Interviewer: What is the target?

Designer: Hfq, an RNA-binding protein, here from an unclassified member of the Acidobacteriota. The site takes in its N-terminal loop, a helix and neighbouring strands. Structures and outcomes alike are computed, so every verdict on binding is a prediction rather than a measurement.

Interviewer: The target sequence is: MNEARPKNPNERPAEAVQDDFLNRLRREQTPVTVLLTDGSRLAGRVKSFDRFSILLESQGQEQLLFKHAIASIAPSPTKAT

The starting binder, a nanobody, is: QVQLQESGGGLVQAGGSLRLSCAASEHTSNFFFMGWFRQAPGKEREFVAAINRSGDSTYYADSVKGRFTISRDNAKRTQYLQMSSLKPEDTAVYYCAALGYFLNGLSERAAHYWGQGTQVTVSS

Predicted starting complex, target first:
Amino acid sequence: MNEARPKNPNERPAEAVQDDFLNRLRREQTPVTVLLTDGSRLAGRVKSFDRFSILLESQGQEQLLFKHAIASIAPSPTKAT
Amino acid sequence: QVQLQESGGGLVQAGGSLRLSCAASEHTSNFFFMGWFRQAPGKEREFVAAINRSGDSTYYADSVKGRFTISRDNAKRTQYLQMSSLKPEDTAVYYCAALGYFLNGLSERAAHYWGQGTQVTVSS
């Protein structure tokens, strides 16, 4: 008998969906806000990523972020002026 | 910036129902998971419910499963929390939140924007 597992709040989207999201951000150079698990905020653009990490670029400087330290990523609202 | 405004809070008897709404100021809110958190006096803010961008996946805290239902209408940039079988323990300020694409589980740390909160009081 197969036992159904309860839904876990630590569940995250499937890896292929995550890759599609990150690839789109990288290809389009979408400005993003990254929230880290320690509460800090970073802004930049996704330059590259692999299975474990994301390279974020801001004003010509790069930061390597490990995915386990990221709470979330979202497009930054842009302000047209 | 995305501004979120809750409505629908109030006083209700135990066993009653309320529907909370959260309206967003900009269409970019449609790219976020939307959620609800609550905070009772003297307690930490806790997760209540969340719904993904398309509305086809929902998440609930164990304390509200079967009693609360989250939904969204992206055309109106609004999300809803239908609360039923309310208990005095549900008394809290309820906050709407816009959550980014989360990589390490649902938590308030994934929230990019917050509403101002709406009071829900459940009397016995």
């Amino acid at each position: 008998m197969n036992e159904a597992r309860p839904k876990n709040p630590n569940e995250r989207p499937a890896e292929a969906v995550q890759d599609d999201f990150l690839n789109r951000l990288r290809r389009e150079q979408t400005p993003v806000t990254v929230l880290l698990t320690d509460g800090s905020r970073l802004a930049g653009r996704v330059k590259s990523f692999d299975r474990f990490s994301i390279l974020l670029e801001s004003q010509g400087q790069e930061q390597l972020l490990f995915k386990h330290a990221i709470a979330s990523i979202a497009p930054s609202p842009t302000k047209a002026t | 910036q995305v501004q979120l405004q809750e409505s629908g809070g109030g006083l209700v008897q135990a066993g009653g129902s309320l529907r909370l709404s959260c309206a967003a100021s900009e269409h970019t809110s449609n790219f976020f998971f939307m959620g609800w958190f609550r905070q009772a006096p003297g307690k930490e803010r806790e997760f209540v419910a969340a719904i993904n961008r398309s509305g086809d996946s929902t998440y609930y805290a164990d304390s509200v499963k079967g009693r609360f239902t989250i939904s969204r209408d992206n055309a109106k940039r609004t999300q809803y929390l239908q609360m039923s079988s309310l208990k005095p323990e549900d008394t809290a300020v309820y906050y709407c939140a816009a959550l980014g694409y989360f990589l390490n589980g649902l938590s308030e740390r994934a929230a990019h924007y917050w509403g101002q909160g709406t009071q829900v009081t459940v009397s016995s």

Numbering is sequential along each chain, and each variant is compared with the incumbent, the best design so far. Take R to T at position 53, in CDR2, with L to Q at position 103, in CDR3. The binder's R53 grazes target F21. Its L103 rests against target K67 and I73, and hydrogen-bonds through its backbone to R12 and A71. Would this pair make binding worse or better?

Designer: Worse, by prediction, with no reliable pose to inspect. Polar glutamine may suit that greasy spot poorly, but either edit could be responsible.

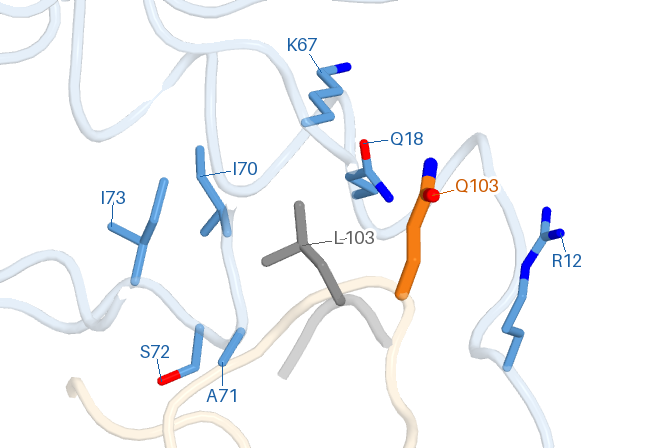
L to Q at position 103 near target K67 and I73, with the old side chain gray, the new one orange and target residues blue. These views use one predicted model apiece and draw its polar contacts as dashes; the description keeps to bonds found in a majority of the models.

Interviewer: The binder's N104 lies against target H68 and hydrogen-bonds to the backbone of K67, H68 and I70. Does N to I at position 104 improve binding?

Designer: No, predicted binding is worse, and the binder's placement becomes uncertain. Isoleucine has no side-chain amide, so it presumably leaves those backbone groups without a partner.

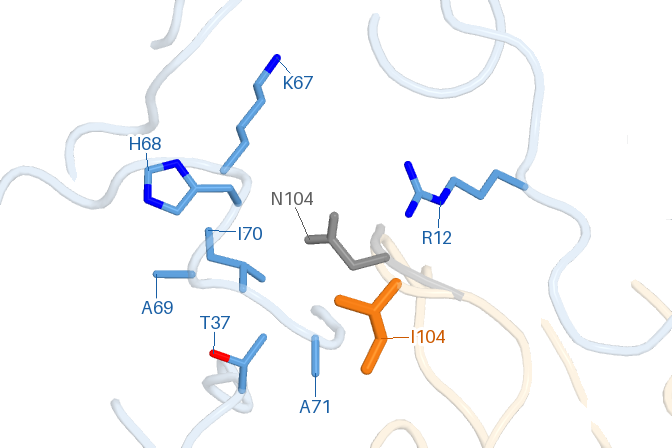
N to I at position 104, with target K67, H68 and I70.

Interviewer: Does L to S at position 103, replacing the leucine against target K67 and I73, make a better binder?

Designer: No, a far worse one in the model, with no trustworthy pose. Serine keeps the same backbone groups, so the likely loss is leucine's nonpolar bulk.

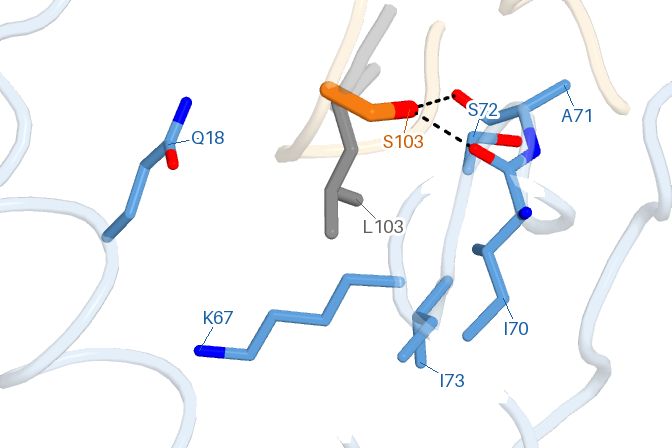
L to S at position 103, with target K67, I70 and I73.

Interviewer: Consider Y to S at position 101 with G to E at position 105. The binder's Y101 sits against target P13, Q18 and F21, and hydrogen-bonds to the backbone of Q18 and I73. Its G105 brushes target P9 and N10. Worse or better?

Designer: The prediction is worse, without a dependable pose. Serine may leave a hollow, or glutamate may crowd the target's loop. I can't separate the two.

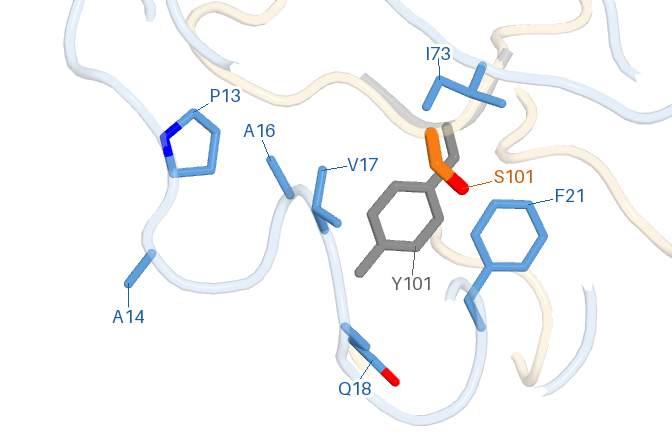
Y to S at position 101, with target P13, Q18 and F21.

Interviewer: The binder's G100 only skims target S72, I73 and A74. Does G to V at position 100 improve binding?

Designer: No, computed binding is far worse, and no convincing complex emerges. Light contact need not mean spare room: a branched side chain may hold CDR3 off that strand.

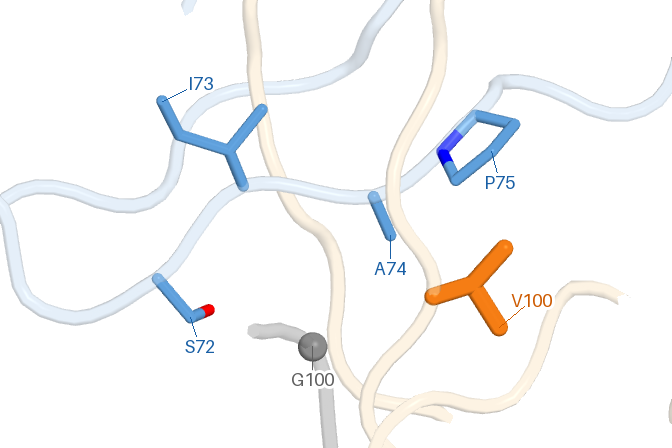
G to V at position 100, laid onto the incumbent's pose beside target S72, I73 and A74.

Interviewer: The binder's H112 lies on target T33, L35 and A74, and hydrogen-bonds to S72 and, through its backbone, R41. Does H to T at position 112 make a better binder?

Designer: No, a far worse one is predicted, with no secure placement. Threonine is probably too short to cover that surface and reach target S72 as the ring does.

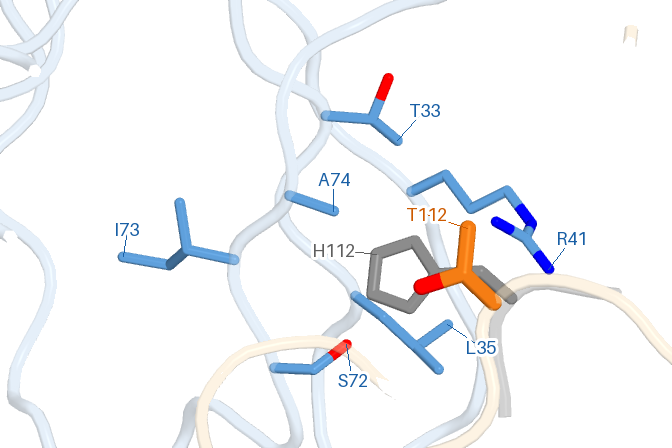
H to T at position 112, with target T33, L35, S72 and A74.

Interviewer: Would G to N at position 100, again replacing the glycine beside target S72 to A74, be worse or better?

Designer: Far worse in the prediction, and the pose is unresolved. Polar and nonpolar replacements both fare badly, which suggests a need for glycine's small size or backbone flexibility.

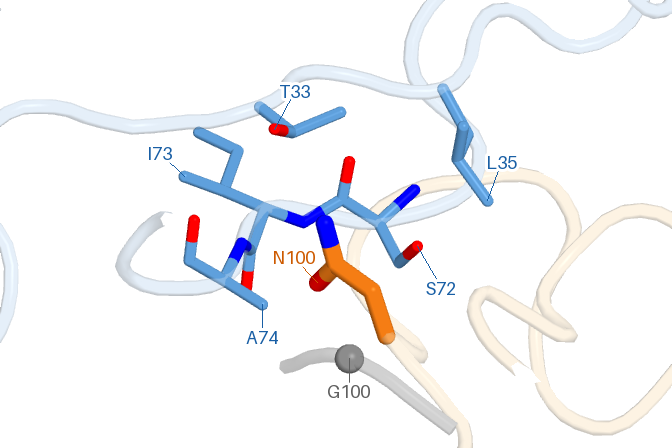
G to N at position 100, laid onto the incumbent's pose beside target S72, I73 and A74.

Interviewer: Now pair L to I at position 103 with G to Y at position 105. The leucine meets target K67 and I73, and the glycine grazes P9 and N10. Does that improve binding?

Designer: No, modelled binding is worse, with no reliable pose. Isoleucine's branching near the backbone might fit poorly, or tyrosine might be too large. Neither edit is isolated.

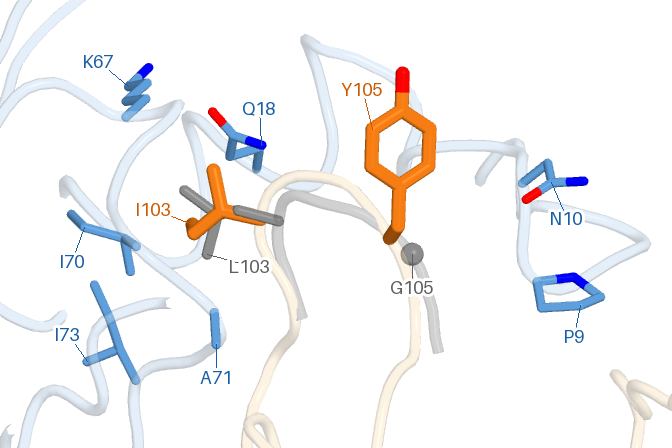
L to I at position 103 and G to Y at position 105, with target P9, N10, K67 and I73.

Interviewer: The binder's A110 hydrogen-bonds through its backbone to target S72. Does A to K at position 110 make a better binder?

Designer: No, the expected result is far worse, and the binder finds no clear placement. A long, charged side chain may be hard to accommodate so close to the target's strand.

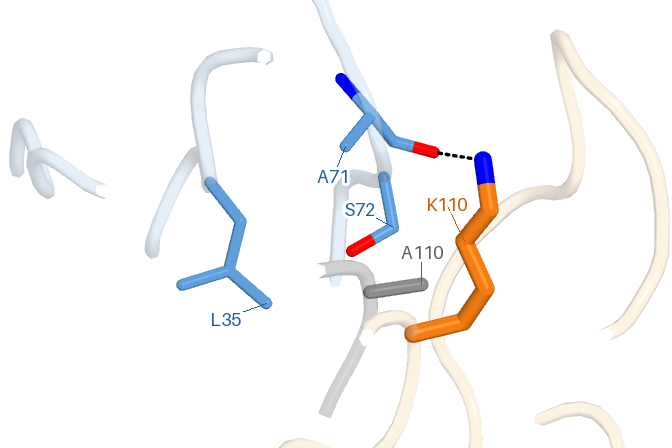
A to K at position 110, with target L35, A71 and S72.

Interviewer: Would L to F at position 103, replacing the leucine on target K67 and I73, be worse or better?

Designer: Better, by prediction, so this variant becomes the incumbent. The ring keeps those neighbours and also reaches target Q18, L22, I54 and I70. The backbone bond to A71 stays, though the one to R12 drops out. Phenylalanine seems to fill a largely hydrophobic pocket that leucine only partly occupies.

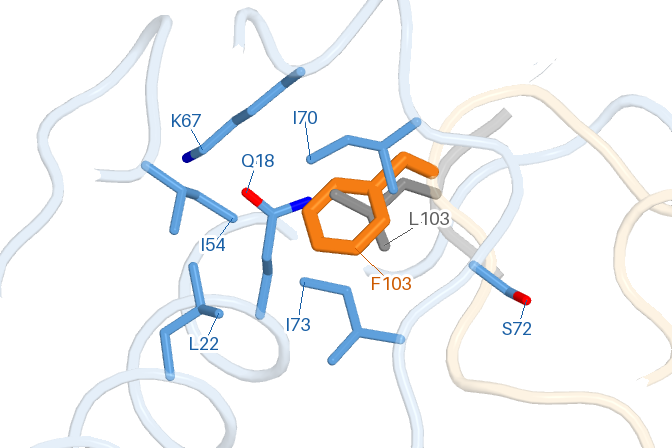
L to F at position 103, with target Q18, L22, I54, K67, I70 and I73.

Interviewer: In this incumbent, the binder's Y101 touches target P13, V17, Q18 and F21, and bonds to the backbone of Q18 and I73. Does Y to L at position 101 improve binding?

Designer: Yes, in the model, and the edit carries forward. Leucine gives up target V17 and the Q18 hydrogen bond, but adds packing against L22 and I73 while keeping the backbone pairing with I73. Nonpolar fit apparently matters more here than the hydroxyl. Elsewhere, the binder's H27 settles against target P75 to P77, and its F32 leaves target A74.

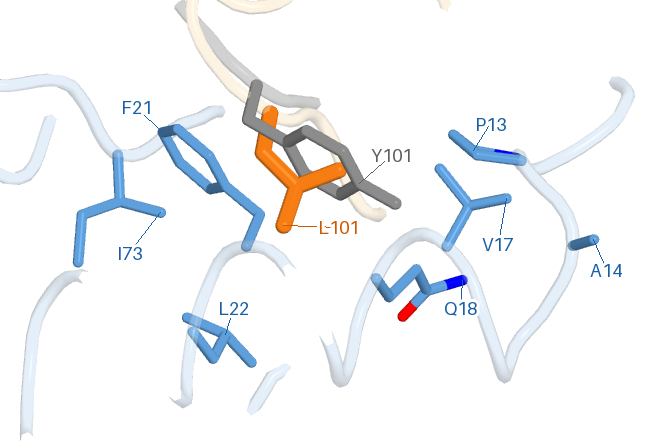
Y to L at position 101, with target P13, Q18, F21, L22 and I73.

Interviewer: Take L to I at position 99 with A to T at position 110. The binder's L99 has no lasting target contact, and its A110 has that backbone bond to target S72. Do they make a better binder?

Designer: Yes, predicted binding improves, and both edits join the incumbent. The binder's T110 keeps the bond and now nestles against target A71 and S72, while its I99 still makes no steady contact. Its F102 gains packing with target R12, though F103 and N104 lose bonds to the backbone of target A71 and H68, respectively. Compact threonine plausibly fits where lysine does not, but isoleucine could also help by shaping the loop.

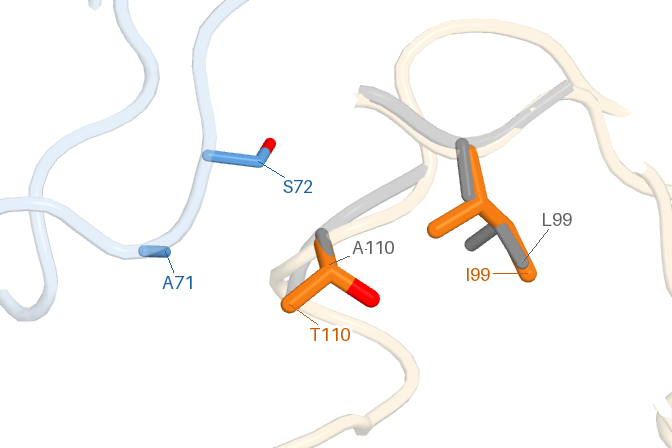
A to T at position 110 and L to I at position 99, with target A71 and S72.

Interviewer: What about F to K at position 103 with Y to H at position 113? The binder's F103 occupies the pocket by target L22, I54 and I73, and its Y113 brushes target P77. Worse or better?

Designer: The computed outcome is far worse, with no credible pose. Burying a charge in that pocket is the natural suspect, although the histidine may contribute.

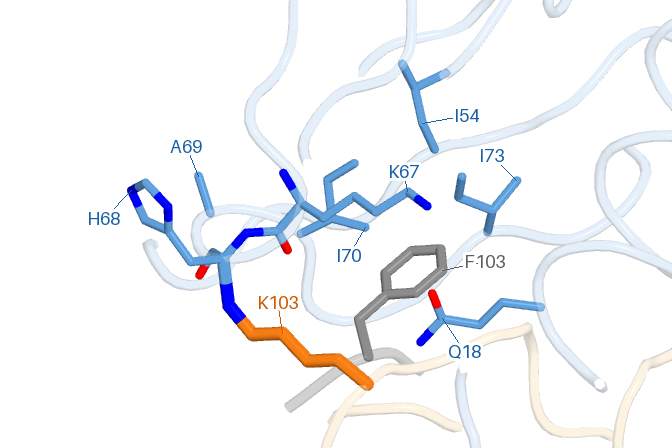
F to K at position 103, with target I54, K67, I70 and I73.

Interviewer: Does F to L at position 103 alone, restoring the original residue in that pocket, improve binding?

Designer: No, predicted binding is worse. Leucine touches target Q18, K67 and I70 and recovers the backbone bond to A71, but loses L22, I54 and I73. That supports the idea that filling the pocket outweighs that bond.

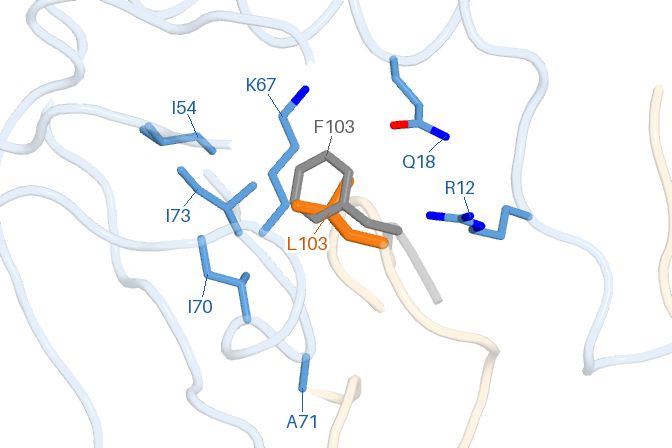
F to L at position 103, with target Q18, I54, K67, I70 and I73.

Interviewer: In CDR2, the binder's Y59 leans on target K7. Does Y to H at position 59 make a better binder?

Designer: No, a worse one in the model. Histidine touches target P9 instead. The binder's T58 also loses its backbone bond to target K7, and its F33 and Y60 come away from target P13 and P6, respectively. The larger ring may help hold the target's N-terminal loop in place.

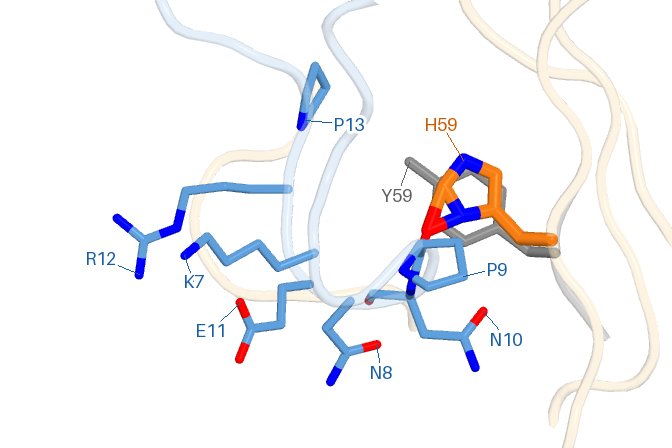
Y to H at position 59, with target K7, P9 and P13.

Interviewer: In CDR1, the binder's F32 now rests on target V17 and F21. Would F to Y at position 32 be worse or better?

Designer: Neither, by prediction, so the incumbent stays. Tyrosine keeps both contacts, suggesting that the shared ring is what matters. Elsewhere, the binder's R109 gains packing with target T37 and its R53 moves away from the like-charged target R24, while its F102 and F103 lose contacts with target R12.

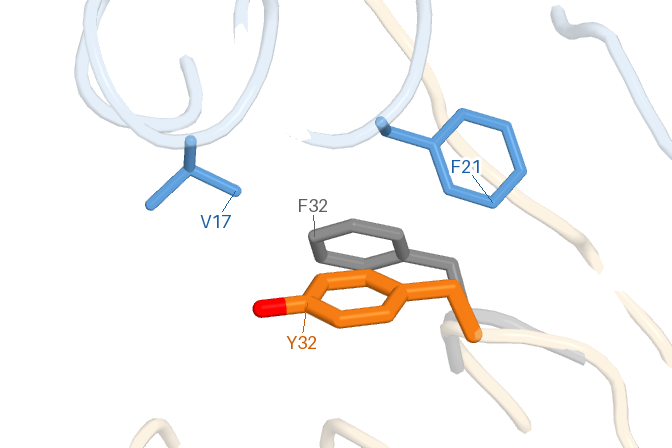
F to Y at position 32, with target V17 and F21.

Interviewer: Which design comes out best overall?

Designer: The one with L to I at position 99, Y to L at position 101, L to F at position 103 and A to T at position 110. Its predicted binding is far better than the starting design's, and its interface is modelled with confidence.

Its sequence is: QVQLQESGGGLVQAGGSLRLSCAASEHTSNFFFMGWFRQAPGKEREFVAAINRSGDSTYYADSVKGRFTISRDNAKRTQYLQMSSLKPEDTAVYYCAAIGLFFNGLSERTAHYWGQGTQVTVSS

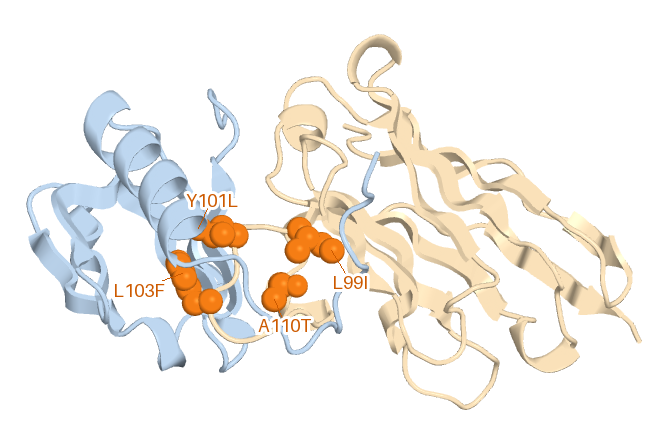
The whole final complex, with the target pale blue, the binder pale orange and side chains that differ from the start as orange spheres.

Interviewer: What does this target want from a binder?

Designer: The predictions favor a CDR3 that lies closely along the target's strand from A71 to A74, with well-fitting hydrophobic side chains. That means phenylalanine at binder position 103, toward target L22, I54, I70 and I73, and leucine at 101, against target P13, F21 and I73. They favor asparagine at 104 to bond with the target's backbone, histidine at 112 to cover target T33 and L35 and bond to S72, and tyrosine at 59 against target K7. Binder position 110 suits a compact residue, with threonine favored in company with isoleucine at 99, while 32 accepts phenylalanine or tyrosine.

They argue against replacing the glycine at binder position 100, putting lysine at 110, removing the amide at 104 or shortening 112. At 103, they disfavor a small polar residue, and probably a charged one too.